Scientist: The target is a DJ-1/PfpI family protein from Campylobacterales, and its site poses a mixed problem. Acidic residues (Asp30, Glu38, Glu39, Asp54, Asp62, Glu80, Glu90) surround a greasy strand patch (Val31, Val32, Leu63), with Lys56 and Tyr57 on a helix between them. A binder has to satisfy charge and bury carbon at once. The two sequences, each numbered straight through from its first residue:
Target: MARVCVPLAKGFEEIEAVSLIDVMRRGGIDVVVAGVNEELVTGANGITLKADTDIKYVIADDLDMIVLPGGWDGTYALAENPTVQQLLKEMQAKEKIVGAICAAP
Starting antibody, VH then VL: VH: QVQLQQSGAEVMKPGASVKISCKGTGYIFENYITEWVKQRPGHGLERIGEIDPYDGSQNYNEKFRGKATFTADKSSKTAYMQLSSLTSEDSAVYYCAREDRNPGYLDYWGQGTSVTVSS VL: DVLMTQTPLSLPVSLGDQASISCRSSQSLSNSFFKHILEWYLQKPGQSPKLLIYKTSKRFSGVPDRFSGSGSGTDFTLKISRVEAEDLGVYYCFQIFNFHQTFGGGTKLEIK

Backbone model:
């Protein structure tokens, strides 16, 4: 079964993130929702999601894919975060899938 | 060469506040997270919470929310914990520890700071 | 919150003995698709804690191979194949499942 991490940072797009997580889980994909040093992550439109774990505890060996949810602020916050960057480097070094959902406003 | 150097012992009165420092040397300070841990005499270790000096983000053991406050200063490579409204239950040794960003373990610890709250 | 119960509270040994320390959690330490979640620390007398094991079974750099960690779900074990004097102190398990990380109560390894 495919194993996917969806990281969330403050300012993420709620529709995109929830749709991504829900659709993948309905498809039988094992999805972990990871916060960046925050368990309760508030999106761009004021909806707060509870992350399953902290991103620093998610390791590339346990994943097939990491997917960054859409949203300008949330995607940039994730891309700049050093913990997220370290995981992305490990994913690339292990030839795992790195994806991003670009939901243009 | 990695070292976390904590401030010295404090003897405090009930109701006061104390600020403990933790200076990191031998590594790039903002590349690591700082964790804070309490150890009361005759008790085990208890996690207080952590601060990421890169962006100032924090999380707390809920038991310590309102009791402990974290800050970090990248220019001095120092993390701080302030304990407020001290009681005798706050008498303990307080440790800082360096946390790796992935896989997230506490690889180096400070020497501990003893706080004694006496009536 | 996850309660971590360590047994025994005190473990007297002779040098050269095998030692086994148990850590039990009040709920399973697995997320929906992977296991990653327990660390072991040793606090020698008069010293700060030091990391021994991470990811349940991985030895940290410089940790002798006489230390081994195992377990899953609610039951975790640290074993020392032949105890040396430098191994004496208090052992703590630490769960890092989600954002509510907690230590076990500690197990004191001492000479009988």
């Amino acid at each position: 079964m495919a194993r996917v991490c969806v990281p969330l940072a403050k300012g993420f797009e709620e529709i995109e993130a929830v749709s991504l997580i829900d659709v993948m889980r309905r498809g039988g994909i094992d999805v972990v929702v990871a916060g960046v040093n925050e368990e309760l992550v508030t999106g761009a439109n004021g909806i707060t999601l509870k992350a399953d774990t902290d991103i620093k505890y998610v390791i590339a060996d346990d994943l097939d894919m990491i997917v960054l949810p859409g949203g300008w602020d949330g995607t940039y916050a994730l891309a700049e975060n050093p913990t997220v960057q370290q995981l992305l480097k490990e994913m690339q070094a292990k030839e795992k899938i790195v994806g991003a959902i670009c939901a243009a406003p | 060469q990695v070292q976390l150097q904590q401030s010295g012992a404090e003897v405090m009165k009930p109701g006061a506040s104390v600020k403990i420092s933790c200076k990191g040397t031998g590594y790039i300070f903002e590349n690591y997270i700082t964790e804070w841990v309490k150890q009361r005499p005759g008790h085990g270790l208890e996690r207080i919470g952590e601060i990421d000096p890169y962006d100032g983000s924090q999380n707390y053991n809920e038991k310590f929310r309102g009791k402990a406050t974290f800050t970090a200063d990248k220019s001095s490579k120092t993390a701080y914990m302030q304990l407020s409204s001290l009681t005798s239950e706050d008498s303990a040794v307080y440790y800082c520890a360096r946390e790796d960003r992935n896989p997230g373990y506490l690889d180096y610890w400070g020497q501990g700071t003893s706080v004694t709250v006496s009536s | 919150d996850v309660l971590m119960t360590q047994t025994p509270l005190s473990l007297p040994v002779s040098l050269g003995d095998q030692a086994s320390i148990s850590c039990r959690s009040s709920q399973s330490l697995s997320n929906s698709f992977f296991k990653h979640i327990l660390e072991w620390y040793l606090q020698k007398p008069g010293q700060s804690p030091k990391l021994l094991i991470y990811k349940t079974s991985k030895r940290f750099s410089g940790v002798p191979d006489r230390f081994s960690g195992s377990g899953s779900g609610t039951d975790f074990t640290l074993k020392i194949s032949r105890v040396e004097a430098e191994d004496l102190g208090v052992y703590y398990c630490f769960q890092i499942f989600n954002f509510h990380q907690t230590f076990g109560g500690g197990t004191k390894l001492e000479i009988k």

Colleague: Everything I say about structure or binding is calculated; nobody has measured any of it. In the starting model, VH Glu50 and Glu99 form salt bridges with target Lys56, VL Phe33 lies on the strand patch, and VL Phe99 covers the loops around Glu39 and Asp54. This design is the first template.

Scientist: Take VH Asp55Ser in CDR-H2 with VL Phe33Leu in CDR-L1. Does the pair hurt binding to the target?

Colleague: No, it's predicted to be essentially neutral, so the template stays. VH Asp55 only grazes target Asn81, and Ser55 touches nothing steadily. VL Leu33 still packs on Asp30, Val31 and Val32 but gives up Arg3 and Leu63. Leucine is smaller yet still nonpolar, which probably explains why the patch tolerates it here.

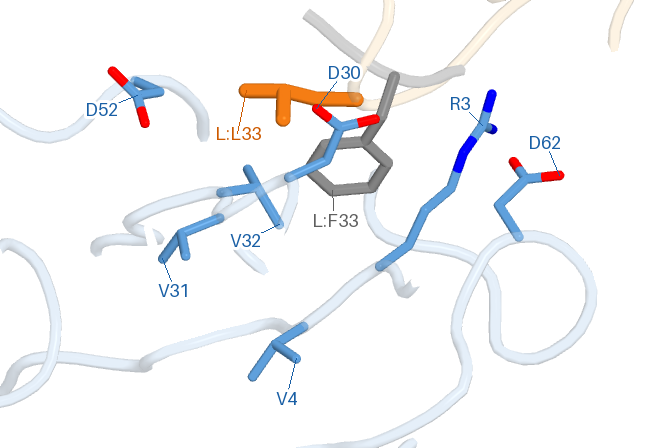
VL Phe33Leu, with the old side chain in gray, the new one in orange and target residues Arg3, Val4, Asp30, Val31, Val32, Asp52 and Asp62 in blue. Only one of the repeated predictions is pictured each time, with dashes for its possible hydrogen bonds; the discussion ignores those that don't recur across predictions.

Scientist: Next, two VL replacements that face target Tyr57: His36Trp in CDR-L1 and Ile96Met in CDR-L3. Do they compromise binding relative to the template?

Colleague: Yes, the prediction is weaker binding, and the template is unchanged. His36 packs on Tyr57, while Trp36 has no steady contact with the target. Met96 keeps the Tyr57 packing that Ile96 had. Tryptophan may simply be too bulky for this spot, though the two replacements weren't separated.

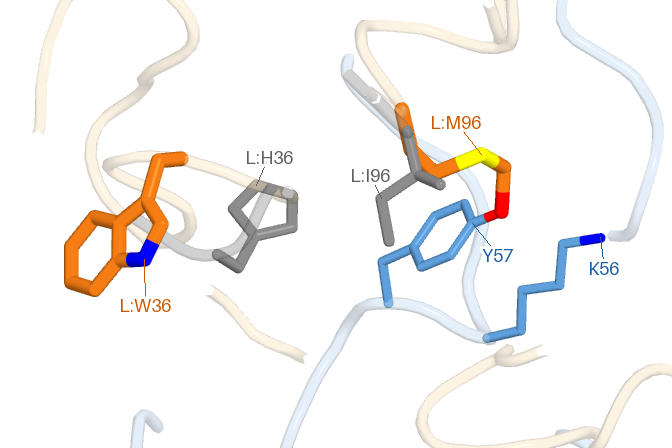
VL His36Trp and Ile96Met near target residues Lys56 and Tyr57, with the old binder laid onto the new pose.

Scientist: Sort this variant into stronger, weaker or no change: VH Asp100Ser in CDR-H3 plus VL Phe34Leu in CDR-L1.

Colleague: Stronger, by prediction, and it becomes the template. VH Asp100 barely meets target Lys56 and Gln86, and Ser100 meets nothing steadily. VL Leu34 keeps Phe34's packing on Val32 and adds Thr53. Elsewhere, VL Lys55 gains a salt bridge with Asp62, and VH Asn102 lets go of Gln86. A smaller nonpolar side chain seems to suit position 34, but either replacement could be responsible.

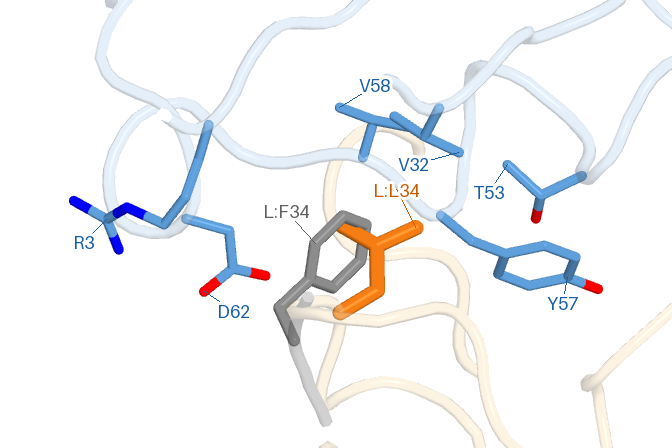
VL Phe34Leu with target residues Arg3, Val32, Thr53, Tyr57, Val58 and Asp62.

Scientist: I need something at least as good as that template. Does a CDR-H3 triple in VH, Arg101Ile with Asn102Thr and Pro103Gly, clear the bar?

Colleague: No, it's expected to fall short, so it isn't carried forward. Arg101 packs on target Pro82 and Thr83 and hydrogen-bonds to Thr83. Ile101 keeps the packing, but only its backbone now bonds to Thr83. Thr102 loses Asn102's side-chain bonds to the backbone of Ile55 and Val58. Gly103 swaps packing on Ile59 for a backbone-to-backbone hydrogen bond with Lys56. The lost polar side-chain bonds are a plausible cause, with no way to divide the blame.

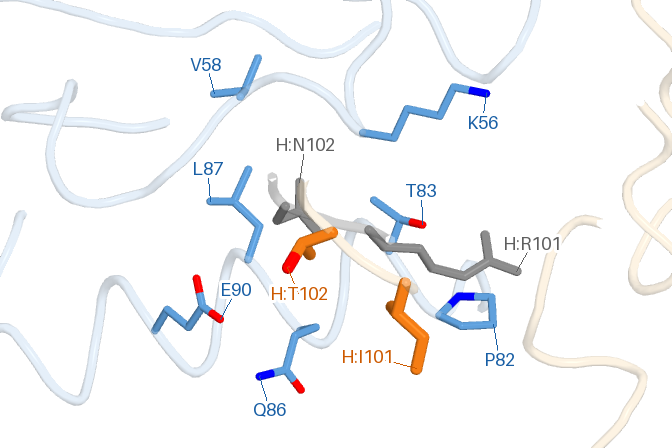
VH Arg101Ile and Asn102Thr with target residues Lys56, Val58, Pro82, Thr83, Gln86, Leu87 and Glu90.

Scientist: Is the effect on affinity positive, negative or null for VH Glu35Asp in CDR-H1, VH Asn102Ser in CDR-H3 and VL Ile96Phe in CDR-L3?

Colleague: Negative, and strongly so in the prediction; the template holds. VH Glu35 only brushes target Lys56, and Asp35 has no steady contact. Ser102 keeps the bond to the Val58 backbone but drops the one to Ile55. VL Phe96 packs on Tyr57 just as Ile96 does. Those changes look too modest for so large a drop, so the contacts don't really explain it.

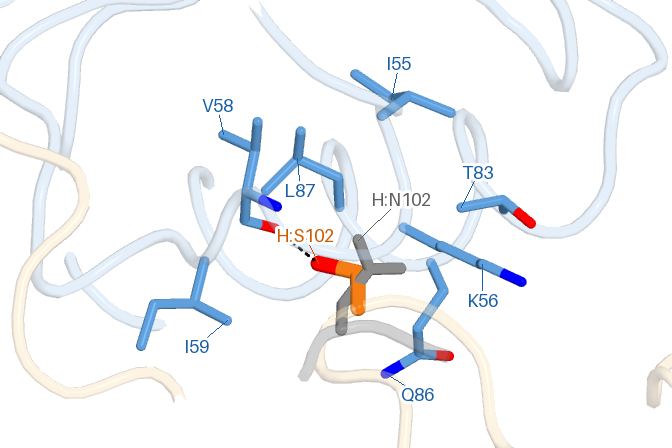
VH Asn102Ser with target residues Ile55, Lys56, Val58, Ile59, Thr83, Gln86 and Leu87.

Scientist: Identify the impact on binding strength of VH Tyr54Phe in CDR-H2, VH Pro103Gly in CDR-H3 and VL His36Asn in CDR-L1.

Colleague: Binding strength is predicted to increase, and this variant is the new template. VH Phe54 stays packed on target Pro82 but, lacking the hydroxyl, loses Tyr54's bond to the Glu80 backbone. Gly103 again trades Ile59 packing for backbone pairing with Lys56. VL His36 barely reaches Tyr57 in the previous template; Asn36 hydrogen-bonds to the Tyr57 backbone and packs on Ile59. A compact amide probably suits that spot, though the gain belongs to the trio.

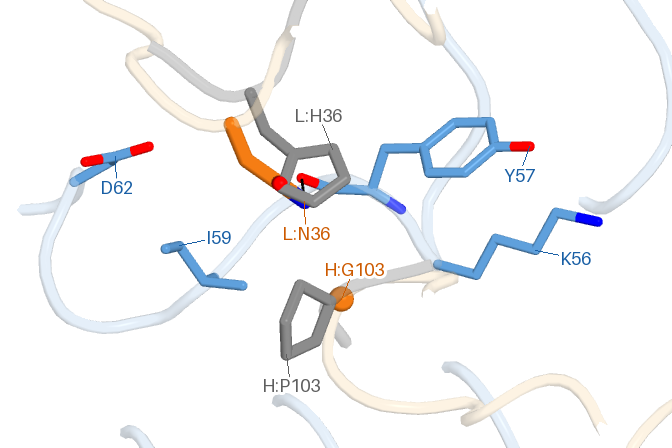
VL His36Asn and VH Pro103Gly with target residues Lys56, Tyr57, Ile59 and Asp62.

Scientist: Before I order VH Asn102Thr in CDR-H3 with VL Phe33Lys in CDR-L1, tell me: does it hurt binding?

Colleague: Yes, predicted binding suffers, and the template stays put. VH Thr102 keeps Asn102's contacts with target Gln86 and Glu90. VL Phe33 packs on Arg3, Asp30, Val31 and Val32; Lys33 loses all of that and ends up near Arg25, another positive charge. A charged chain is likely a poor replacement for an aromatic ring on this greasy patch.

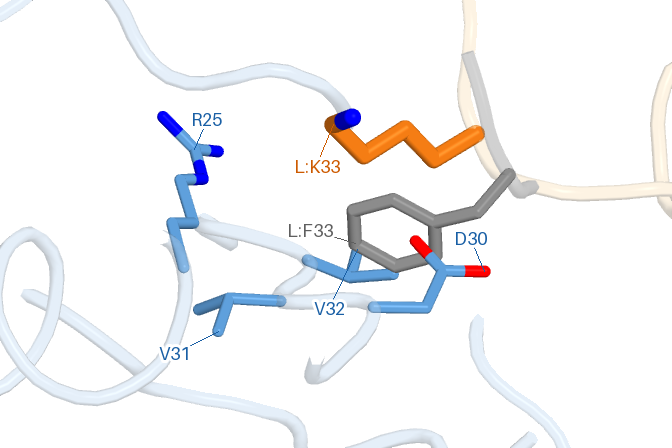
VL Phe33Lys near target residues Arg25, Asp30, Val31 and Val32, with the old binder laid onto the new pose.

Scientist: Now four VL replacements: Ser32Leu, Phe33Pro and Leu34His in CDR-L1, and Phe99Ile in CDR-L3. Do they compromise binding relative to the template?

Colleague: Yes, badly, according to the prediction, and they are dropped. The whole pose shifts. Leu32 has no steady contact, where Ser32 at least grazed target Asp30. Pro33 holds only Val32 and a backbone bond to Arg3. His34 moves from Val32 and Asp62 to Thr53. Ile99 keeps Glu39, Thr53 and Asp54 but loses Glu38 and Ala51. Less nonpolar surface at 33 and 99 may be the common thread, but four changes came together.

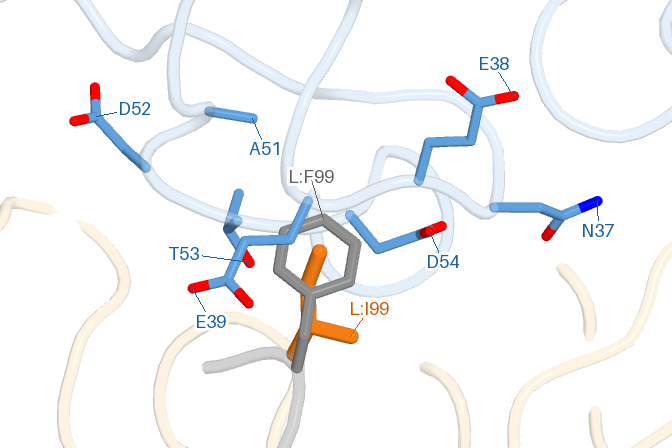
VL Phe99Ile with target residues Asn37, Glu38, Glu39, Ala51, Asp52, Thr53 and Asp54.

Scientist: Stronger binder, weaker binder or no change: VH Ile33His in CDR-H1, with VL Ile96Lys and Gln101Pro in CDR-L3?

Colleague: No change is predicted, so the template remains. VH His33 packs on target Lys56, which Ile33 only skims. VL Lys96 still packs on Tyr57, presumably through the carbon part of its long chain. Pro101 loses Gln101's hydrogen bond to Tyr57 and nearly all its contact. Either that bond matters little or something else here makes up for it.

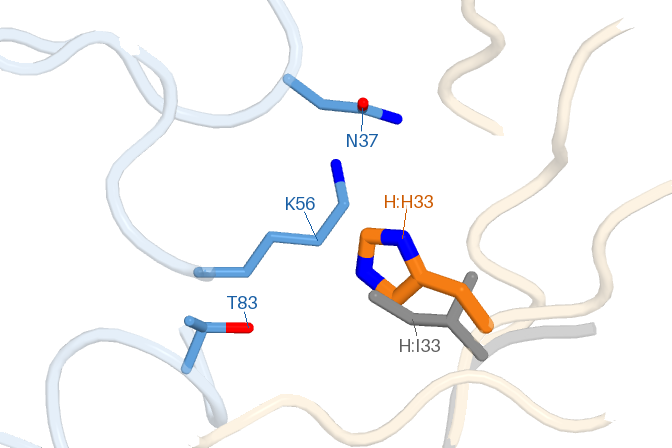
VH Ile33His with target residues Asn37, Lys56 and Thr83.

Scientist: Does VH Gly104Ile in CDR-H3 with VL Phe99Val in CDR-L3 at least match the template?

Colleague: No, it's modelled as falling far short, and it goes no further. VH Gly104 pairs backbone to backbone with target Lys56, and VL Phe99 covers Glu38, Glu39, Ala51, Thr53 and Asp54. With both replaced, the model can't place the binder reliably, so there are no new contacts to interpret. Valine is much smaller than phenylalanine and may cover too little, but Ile104 could be just as much at fault.

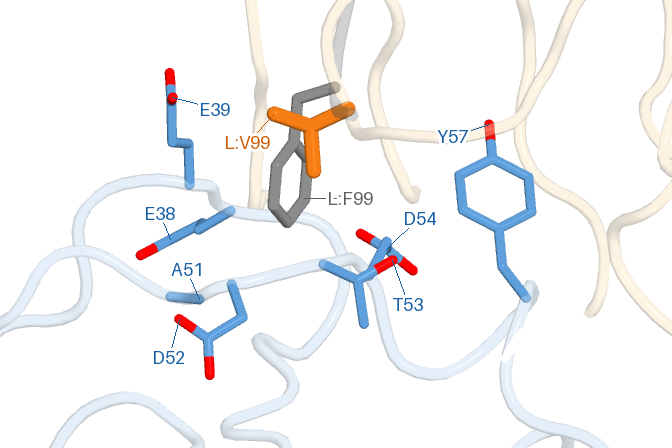
VL Phe99Val with target residues Glu38, Glu39, Ala51, Asp52, Thr53, Asp54 and Tyr57.

Scientist: Positive, negative or null: VH Glu30Thr in CDR-H1, VH Arg101Ile in CDR-H3 and VL Ile96Lys in CDR-L3?

Colleague: Negative, by a wide margin in the prediction; the template is kept. VH Thr30 merely grazes target Pro82, where Glu30 touches nothing. Ile101 loses Pro82, Thr83 and the hydrogen bond to Thr83, and packs on Gln86 instead. Gly104's backbone pairing with Lys56 also goes. VL Lys96 stays on Tyr57. Isoleucine can't replace arginine's polar side-chain bond, which probably contributes.

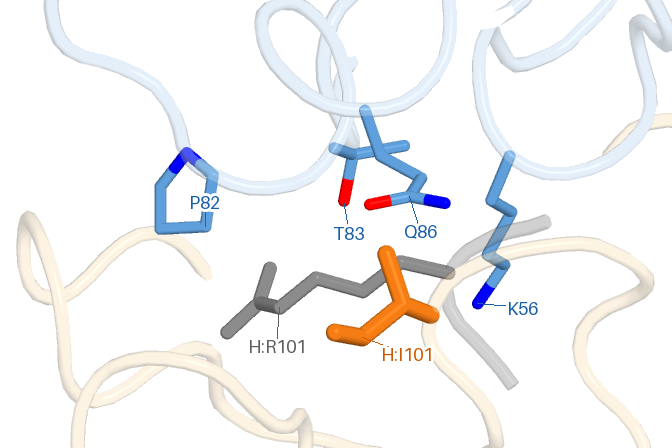
VH Arg101Ile with target residues Lys56, Pro82, Thr83 and Gln86.

Scientist: What is the impact on binding strength of VH Arg101Lys in CDR-H3, VL Phe33Leu in CDR-L1 and VL Phe99Tyr in CDR-L3?

Colleague: Binding strength is predicted to decrease sharply, and the template survives. VH Lys101 keeps packing on target Thr83 but loses Pro82 and the hydrogen bond. VL Leu33 holds most of the strand patch. Tyr99 keeps Phe99's packing and even adds hydrogen bonds, to Asp54 and to the backbone of Gly35, Glu38 and Thr53. On contacts alone Tyr99 looks richer, so they don't account for the result. The loss at 101 is one candidate.

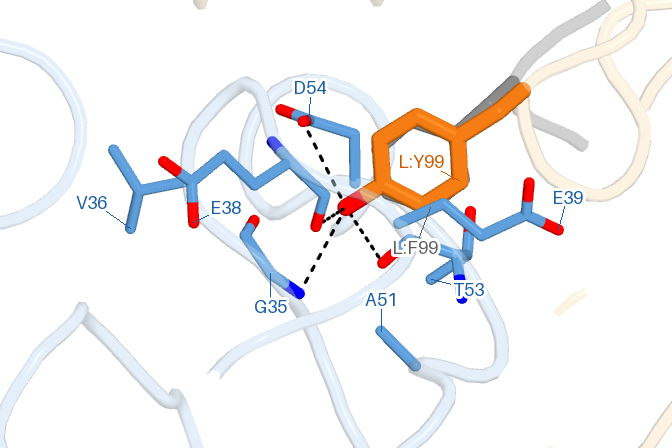
VL Phe99Tyr with target residues Gly35, Val36, Glu38, Glu39, Ala51, Thr53 and Asp54.

Scientist: Does it hurt binding to put VH Arg101Ser and Gly103Asn into CDR-H3 and VL Ile96Phe into CDR-L3?

Colleague: Yes, severely, if the prediction holds, and the template doesn't move. Before the change, VH Arg101 holds target Pro82 and Thr83, Gly103 pairs its backbone with Lys56, and VL Ile96 packs on Tyr57. Afterwards the model has no trustworthy placement, so the new contacts are unknown. Serine is too short to span what arginine does, which may matter, but the three can't be told apart.

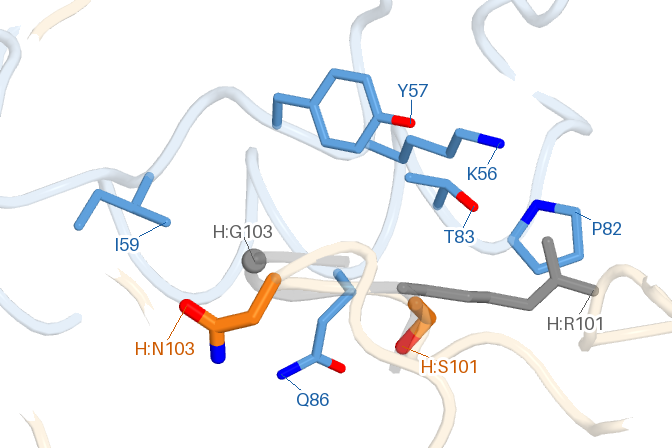
VH Arg101Ser and Gly103Asn with target residues Lys56, Tyr57, Ile59, Pro82, Thr83 and Gln86.

Scientist: Relative to the template, is binding compromised by VH Asn102Thr in CDR-H3 together with VL Lys35Thr in CDR-L1 and VL Ile96Lys and Gln101Pro in CDR-L3?

Colleague: No, it's a predicted improvement, and this becomes the template. VH Thr102 keeps the hydrogen bond to target Glu90 and packs there, leaving Gln86. VL Lys35 has only a backbone bond to Asp62; Thr35 keeps that, adds a side-chain bond and packs on the same residue. Lys96 and Pro101 behave as they did in the neutral variant that carried them. The small hydroxyl at 35 is therefore a reasonable suspect, though not an isolated one.

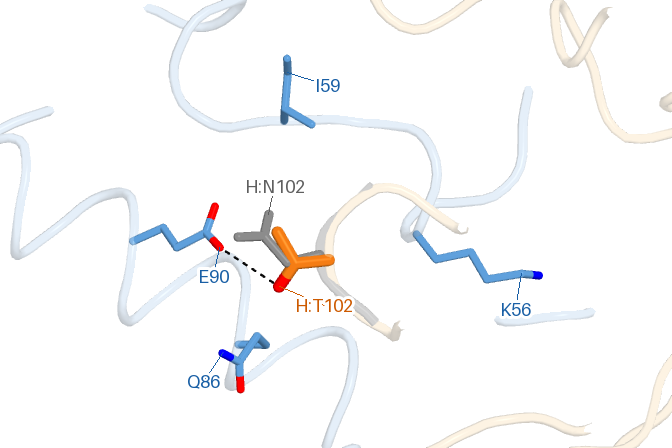
VH Asn102Thr with target residues Lys56, Ile59, Gln86 and Glu90.

Scientist: Which bin, stronger, weaker or unchanged, for VH Gln58Arg in CDR-H2, VL Leu34Asp and Thr35Arg in CDR-L1, and VL His100Lys in CDR-L3?

Colleague: Weaker, and by a large predicted margin, so it is set aside. The pose shifts. VH Gln58 only grazes target Asn37 and Glu38, and Arg58 touches nothing steadily. VL Asp34 loses Val32. Arg35 gives up Asp62 and sits near Arg3, like charge to like. Lys100 loses His100's packing and hydrogen bond at Glu39. Putting charge where Leu34 and Thr35 fit well is the likeliest trouble.

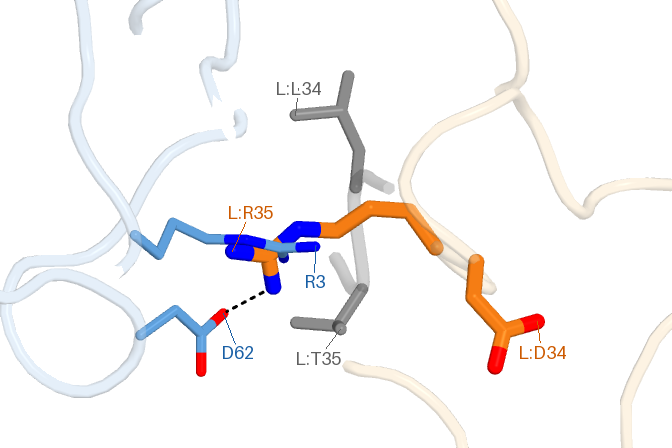
VL Thr35Arg and Leu34Asp near target residues Arg3 and Asp62, with the old binder laid onto the new pose.

Scientist: And VH Ile33His in CDR-H1, VH Arg101Ile in CDR-H3 and VL Ser32Tyr in CDR-L1: is that at least as good as the template?

Colleague: Yes, it's predicted to match it, without displacing it. VH His33 only skims target Lys56, where Ile33 packs. Ile101 loses Pro82 and the side-chain bond to Thr83, but bonds there through its backbone and adds Gln86. VL Ser32 has no steady contact, whereas Tyr32 hydrogen-bonds to Arg25 and Asp52 and packs on Val32. Those gains may offset the losses.

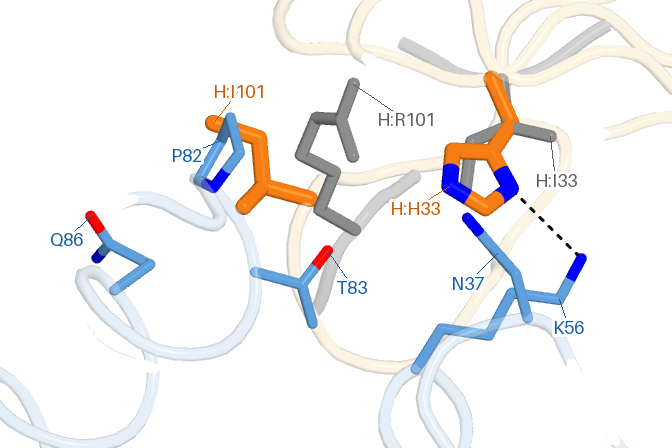
VH Arg101Ile and Ile33His with target residues Asn37, Lys56, Pro82, Thr83 and Gln86.

Scientist: So which design stands at the end?

Colleague: The template that gained VH Thr102 and VL Thr35, Lys96 and Pro101. It is predicted to bind far better than the starting antibody.
Final design, VH then VL: VH: QVQLQQSGAEVMKPGASVKISCKGTGYIFENYITEWVKQRPGHGLERIGEIDPFDGSQNYNEKFRGKATFTADKSSKTAYMQLSSLTSEDSAVYYCARESRTGGYLDYWGQGTSVTVSS VL: DVLMTQTPLSLPVSLGDQASISCRSSQSLSNSFLTNILEWYLQKPGQSPKLLIYKTSKRFSGVPDRFSGSGSGTDFTLKISRVEAEDLGVYYCFQKFNFHPTFGGGTKLEIK

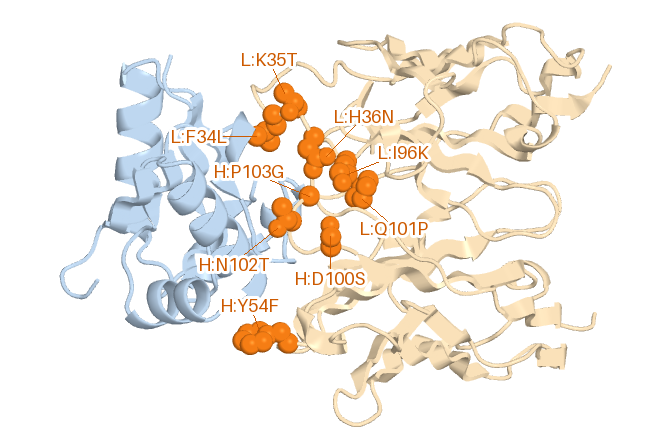
The whole final complex, with the target in pale blue, the binder in pale orange and the side chains that differ from the start as orange spheres.

Scientist: What does this target want from a binder, then?

Colleague: As far as the predictions go, they favor these choices. In VL, keep a large aromatic at 99, and specifically phenylalanine: Ile, Val and Tyr all came in variants that fared far worse, always with company. Keep 33 nonpolar. Phe is the safe choice; Leu was neutral once and part of a poor variant once, while Lys and Pro both sat in losing ones. Leucine suits 34, next to target Val32, a small hydroxyl suits 35 at Asp62, and asparagine suits 36 at the Tyr57 backbone. Avoid charge at 34 and 35, and tryptophan at 36. Position 96 accepts lysine, but its results vary with its partners.

In VH, Glu50 and Glu99 answer the positive charge of Lys56; neither was varied, so their importance is inferred. Arginine at 101 is the best-supported choice for Pro82 and Thr83. Lys and Ser appeared only in much weaker variants, and Ile did in two weaker ones but also in one that held level. Glycines at 103 and 104 pair with the Lys56 backbone, and the variants that replaced either lost their reliable pose. Threonine at 102 works in the final design, facing Glu90, but it also appeared in weaker variants, so its value depends on context.

The broad lesson is to match each patch: carbon on the strands, acid at Lys56, and small polar groups at Asp62 and the Tyr57 backbone. And count contacts with caution, since Tyr99 added hydrogen bonds in a variant that was still predicted to be much weaker.